# Nanobody designs against bacterial peptide-methionine (R)-S-oxide reductase

Target sequence: MKKDKEYWKKNLDKMSYEVLRNAATEMPFSGKYNMFFDNGLYKCKGCGNVLFDSKSKFDSGCGWPSFDECIKGSIIYKEDNSLNRKRTEILCSNCDGHLGHVFDDGPTETGLRYCVNSASLNFKKD

Starting nanobody, numbered sequentially along the chain: QVQLVESGGGVVQTGDSLMLSCTVSGHISDKSIMGWFRQTPRKQREFVAAIFLETGFAIYGNSVKGRFTVSRDNAKNMVYLRMNSLKPEDTAVYFCAVYVPYPGTSLSYDDLIYWGQGTQVTVSS

Computed backbone of the complex, before any changes:
């Protein structure tokens, strides 16, 4: 899915636009999904692609929504060397929107922690 | 080693204005985000406002939007919260926080955020 910047600016609030299109990070502990554990699906706020199931969500204590597993095929992985840190960026596979990063320090059997900006997500209740 | 000190809290009446200040000791990257949170007894900490130090882009919690303004003075290492049209519901301890994107090493996210000790704001009816 390809759209120009004017489309995204028109269809996204300012914070979601900055996260999805400019790879901004929301202030930790400020996001509405940080301590939110209702059952349902998390979709890309830009394009509606299904990214995470609530069953994979856990409280990491780090200030952002955390998941131990993504929906198969929903995520693109990209090396990120910004800030002199070696991290793995995660992007929506449909619109290339920036979601956050994934780490290998997860506490569950997957060993993974998808650390995701609330501003990149819309929740759909079961 | 970043330390934050809030000042400017106090007791005011409904409808008054008040300005809080946060001074940051040490040097922080202009890529940092500074913000304000508030907490009342027996409630979870509530996000109030944040400002991106590089761009001046400001974000507000829904309960304060239109009434509060966050601003920065990078030369003085200060962030401010102007609170207008105060209500009794705004009574809380207000905490300054800074999120510092730390270059160089893989650290936990907990090492990248610093909190002040808080300043009390009380709004009388």
């Amino acid at each position: 899915m390809k759209k120009d910047k004017e489309y995204w600016k028109k269809n996204l609030d300012k914070m979601s636009y900055e996260v999805l299109r400019n790879a901004a990070t929301e202030m930790p502990f400020s996001g509405k999904y940080n301590m939110f554990f209702d059952n349902g699906l998390y979709k890309c706020k830009g394009c509606g692609n299904v990214l995470f199931d609530s069953k994979s969500k856990f409280d990491s204590g780090c200030g952002w929504p955390s998941f131990d597993e993504c929906i198969k095929g929903s995520i693109i992985y990209k090396e990120d060397n910004s800030l002199n840190r070696k991290r793995t960026e995660i992007l929506c596979s449909n619109c290339d929107g920036h979601l956050g990063h994934v780490f290998d320090d997860g506490p569950t059997e997957t060993g993974l922690r998808y650390c995701v900006n609330s501003a990149s997500l819309n929740f759909k209740k079961d | 080693q970043v330390q934050l000190v809030e000042s400017g809290g106090g007791v005011v009446q409904t409808g008054d204005s008040l300005m809080l200040s946060c001074t940051v000791s040490g040097h922080i990257s202009d890529k940092s985000i500074m913000g304000w949170f508030r907490q009342t007894p027996r409630k979870q900490r509530e996000f109030v406002a944040a400002i991106f130090l590089e761009t001046g882009f400001a974000i507000y919690g829904n309960s304060v939007k239109g009434r509060f303004t966050v601003s920065r003075d990078n030369a003085k290492n200060m962030v401010y919260l102007r609170m207008n049209s105060l209500k009794p519901e705004d009574t809380a301890v207000y905490f300054c926080a800074v999120y510092v994107p730390y270059p160089g090493t893989s650290l936990s996210y907990d090492d990248l955020i610093y909190w002040g000790q808080g300043t009390q704001v009380t709004v009388s009816s």

All structures and effects described here are model predictions, and none has been checked by experiment.

## The CDR2 and CDR3 loops

The first design, F52Y/G104E, ranked higher than the starting nanobody and became the current lead. In CDR2, F52 had rested against target M15, whereas the added hydroxyl let Y52 hydrogen-bond to the backbone of target T25. In CDR3, E104 lost the glycine's backbone hydrogen bond to target N84 and found no lasting partner. The new bond is a plausible source of the gain, though the edits were not separated.

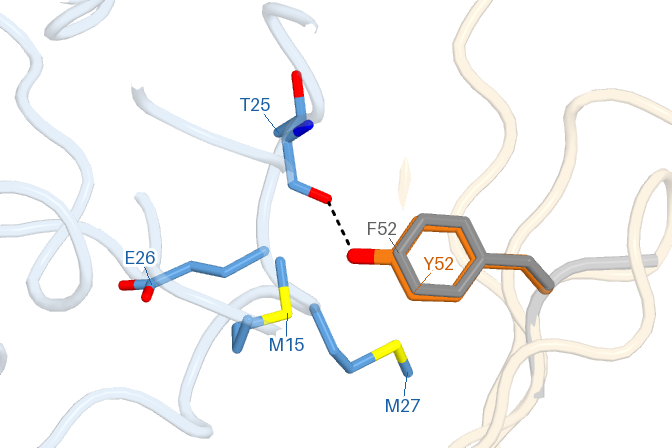
F52Y beside target M15, T25, E26 and M27, with the old side chain gray, the new one orange and target residues blue. Only one of the repeated predictions is pictured each time, with dashes for its possible hydrogen bonds; the discussion ignores those that don't recur across predictions.

Y109I/I113L, in CDR3, ranked level with the current lead and was not kept. I109 retained target C62 and W64 and reached P28, but gave up F103, R113 and C115. L113 held target F29 without P28, while binder Y102 left target L83 and binder W115 left F29. These losses cost little overall, suggesting that the tyrosine's broad footprint was dispensable.

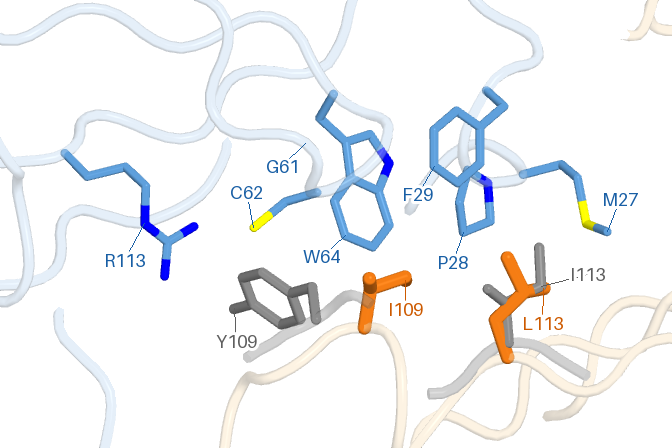
Y109I/I113L near target P28, F29, C62 and W64.

Y99R/Y102H ranked far lower. In CDR3, Y99 had lain against target P28 and W64, and Y102 against L83. The edited nanobody could not be placed reliably, so its contacts are unknown. A charged arginine may be a poor substitute for an aromatic ring on that nonpolar surface, but H102 could also have contributed.

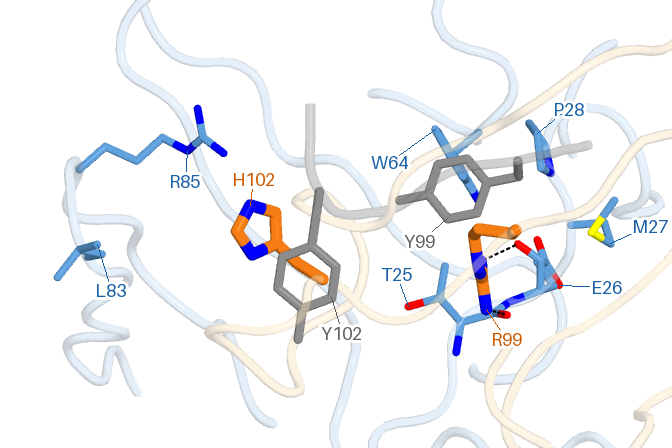
Y99R/Y102H with target P28, W64 and L83.

## Around target M15, T25 and M27

I59N/D110E was predicted to bind more tightly and was carried forward as the current lead. In CDR2, N59 lay against target M15, as isoleucine had. In CDR3, D110 had only grazed target F29, G61 and C62, and E110 made no persistent contact. These contacts did not explain the gain.

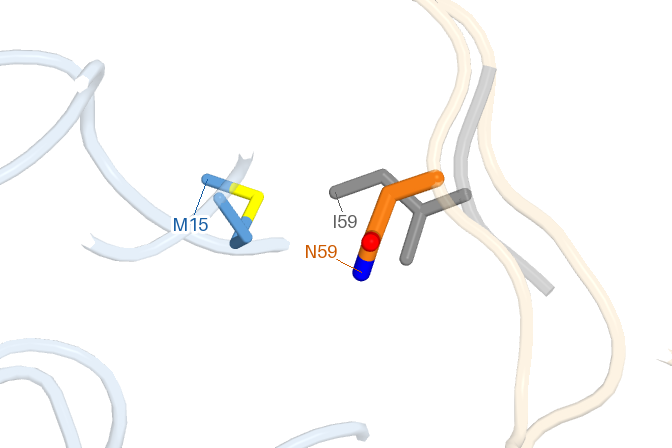
I59N next to target M15.

The CDR1 pair I33M/M34I ranked lower than this new lead. M33 kept the isoleucine's contact with target M27 and extended to E26, while position 34 engaged the target in neither form. Trading a compact, branched side chain for a flexible one may have loosened the fit, or I34 may have disturbed the nanobody itself.

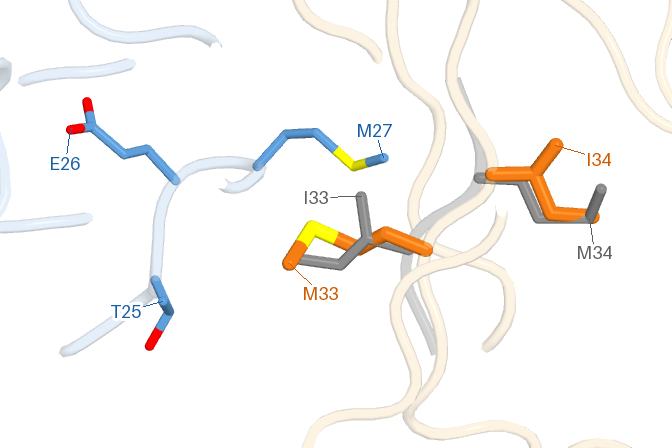
I33M/M34I near target T25, E26 and M27.

With A50I/E110N, predicted binding was much weaker. Position 50, in CDR2, touched target M27 as either alanine or isoleucine, and neither residue at 110 had a stable partner. Crowding by the larger isoleucine is one possible reason, although the edit at 110 also removed a charge.

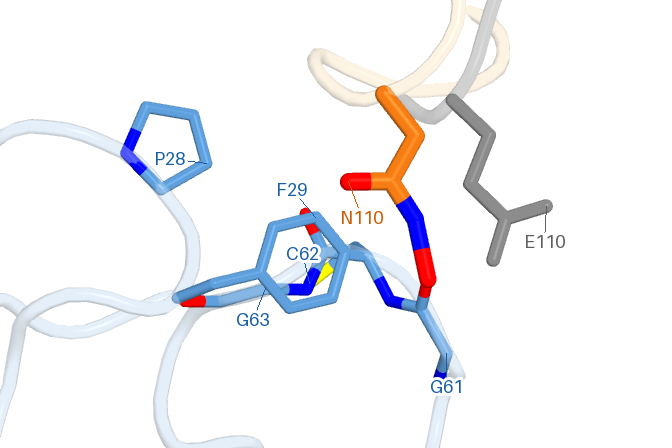
E110N near target F29, G61 and C62.

I33Y/I113M fell far below the current lead. Y33 stayed against target M27 and hydrogen-bonded to the T25 backbone, but binder Y52 lost its own bond there. M113 shifted from target P28 and F29 to M27 and P28, and binder W115 also left F29. The new tyrosine thus appeared to displace an existing bond, while coverage of F29 thinned.

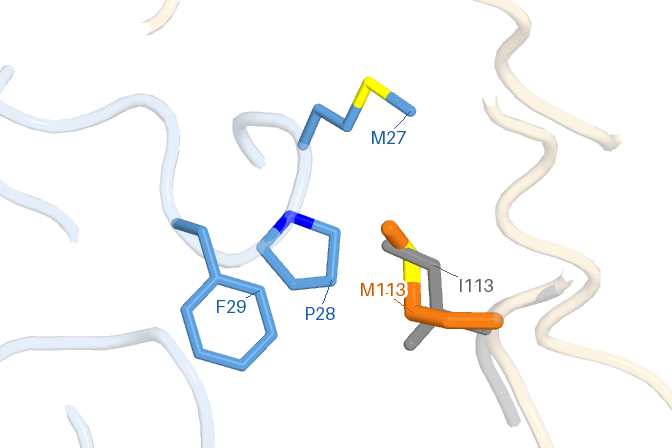
I113M beside target M27, P28 and F29.

Y52H/V98Y was predicted to bind more weakly. H52 preserved the hydrogen bond to the target T25 backbone, and CDR3 position 98 only brushed target M27 before and after. Binder Y102 gained contact with target R87, and binder E110 with C62. The contacts offered no clear cause, but keeping the T25 bond was not enough to hold the ranking.

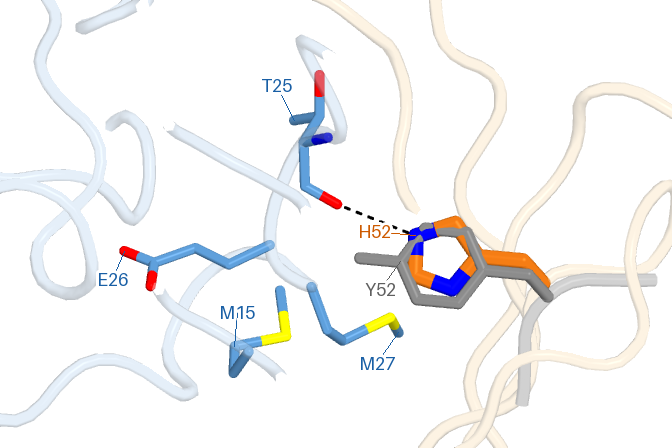
Y52H with target M15, T25, E26 and M27.

A50R/Y52W ranked much lower. The edits replaced the alanine against target M27 and the tyrosine bonded to T25, and no dependable binding arrangement emerged. Both side chains grew, and one gained a charge beside a nonpolar methionine. Together with A50I, this suggested limited room at position 50, though neither edit there was made alone.

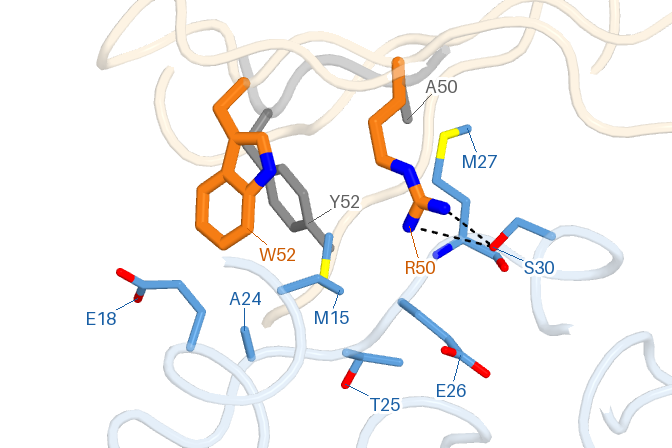
A50R/Y52W near target M15, T25 and M27.

## The W64 and F29 patches and the target helix

Predicted binding was far weaker for Y109W/I113D. In the current lead, Y109 touched only target W64, and W109 made no steady contact. D113 kept just a glancing contact with target F29, where isoleucine had covered P28 and F29, and binder W115 lost F29 as well. Because an earlier design had tolerated changes at both positions and that same W115 loss, a carboxylate facing nonpolar rings was a likely liability, although tryptophan's bulk may also have mattered.

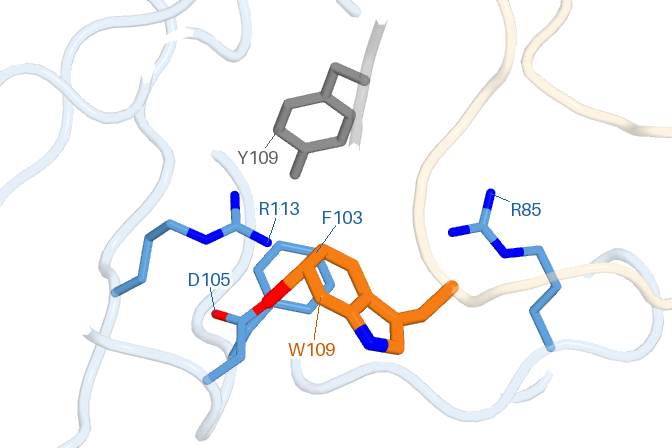
Y109W near target R85, F103, D105 and R113, with the old binder laid onto the new pose.

F57K/E104L ranked lower. In CDR2, F57 had spread across the helical target residues K14, M15 and E18, whereas K57 formed only a salt bridge with E18. Position 104 remained without a regular partner. A surface salt bridge competes with water and may not have repaid the lost aromatic packing.

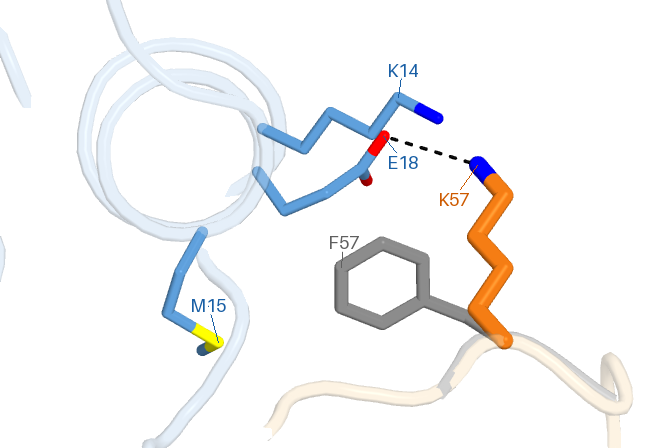
F57K beside target K14, M15 and E18.

Y52R/F57Y was predicted to bind more weakly than the current lead. R52 kept the bond to the target T25 backbone and also touched M15. Y57 stayed against target K14 and M15 and bonded to the M15 backbone, but lost E18. The backbone of binder P101 gained a hydrogen bond to target R85. These additions may not have offset the cost of fixing a flexible, charged arginine in place.

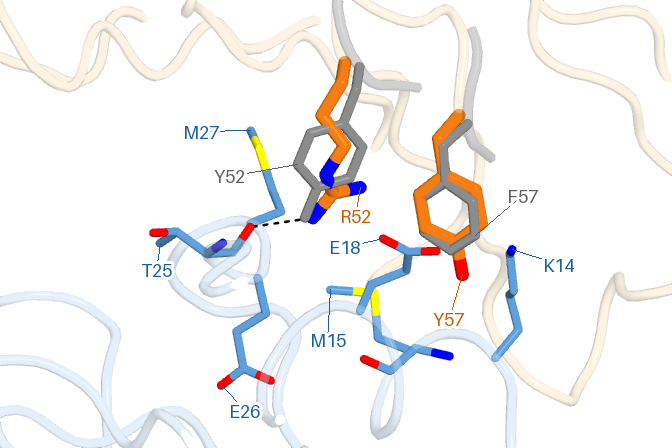
Y52R/F57Y with target K14, M15, E18 and T25.

## The edges of the interface

P103Y/Y109P left the ranking essentially unchanged and was not adopted. CDR3 position 103 had no consistent target contact with either side chain, and P109 touched target C62 instead of W64. This again suggested that position 109 did not need an aromatic ring.

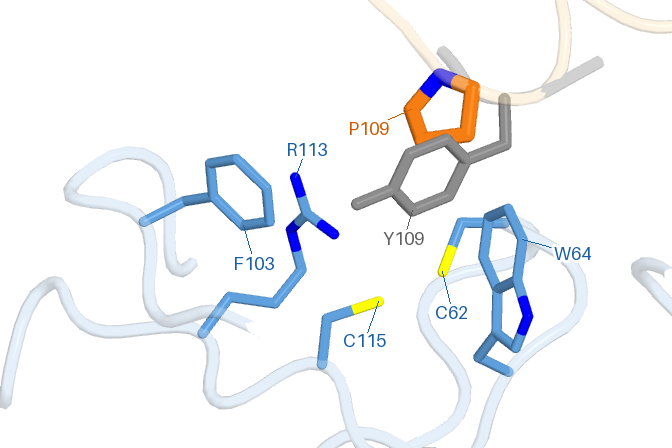
Y109P near target C62 and W64.

For N59I/P103E, predicted binding was weaker. The restored I59 contacted target M15, as asparagine had, and E103, like the proline, stayed clear of the target. The result agreed with the earlier gain from I59N/D110E and hinted at a preference for asparagine, but a second edit accompanied both comparisons.

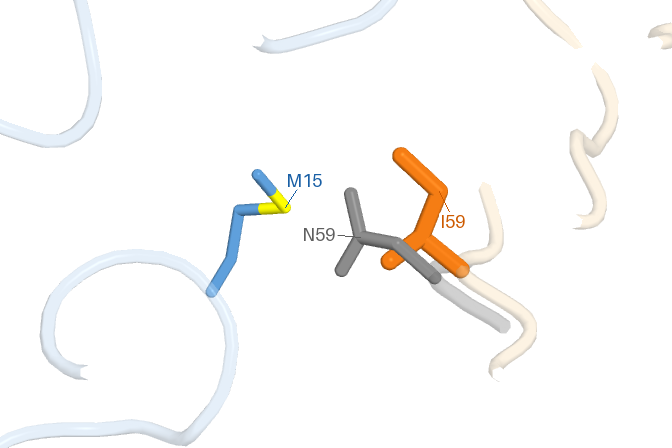
N59I next to target M15.

Y102S/I113V ranked about the same as the current lead, which stayed in place. S102 gave up the tyrosine's faint contact with target R85, and the shorter V113 kept target P28 but not F29. This tolerance of a serine made Y99R the likelier cause of the earlier Y99R/Y102H drop, though that comparison involved a different lead.

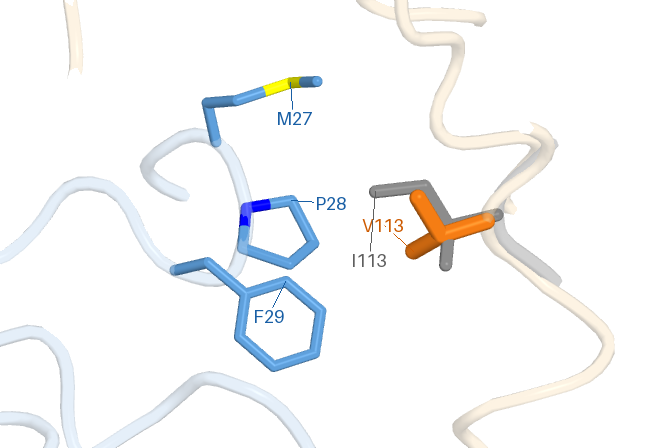
I113V beside target M27, P28 and F29.

## What the target wants from a binder

The best design overall carried F52Y/I59N/G104E/D110E. It ranked far higher than the starting nanobody, and its interface was predicted with confidence.

Final sequence: QVQLVESGGGVVQTGDSLMLSCTVSGHISDKSIMGWFRQTPRKQREFVAAIYLETGFANYGNSVKGRFTVSRDNAKNMVYLRMNSLKPEDTAVYFCAVYVPYPETSLSYEDLIYWGQGTQVTVSS

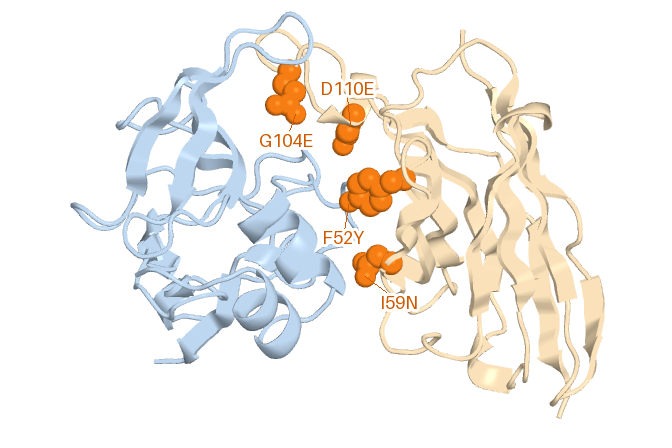
The whole final complex, with the target pale blue, the binder pale orange and side chains that differ from the start as orange spheres.

The predictions favor a largely nonpolar surface around the target loop from M27 to S30. Binder I33, F37, F47, A50 and Y99 surrounded M27; Y99 and I113 covered P28; and F37, I113 and W115 met F29. Y99 also reached target W64. The framework residues F37, F47 and W115 were never edited, so their importance rests on contacts alone.

Although every edit came paired with another, the pattern favors a compact hydrophobic residue at binder position 33, a small one at 50, an aromatic at 99 and an aliphatic at 113, where leucine and valine were tolerated. In CDR2, it favors tyrosine at 52 for the target T25 backbone, phenylalanine at 57 across the target helix and, tentatively, asparagine at 59 beside target M15. Binder positions 102, 103 and 109 accepted some very different side chains, and the retained E104 and E110 had no steady target contacts.

The predictions argue against added bulk at binder positions 33 and 50, charges facing the nonpolar patch, and trading aromatic packing for a salt bridge. Extra contacts or hydrogen bonds did not by themselves make a design rank higher.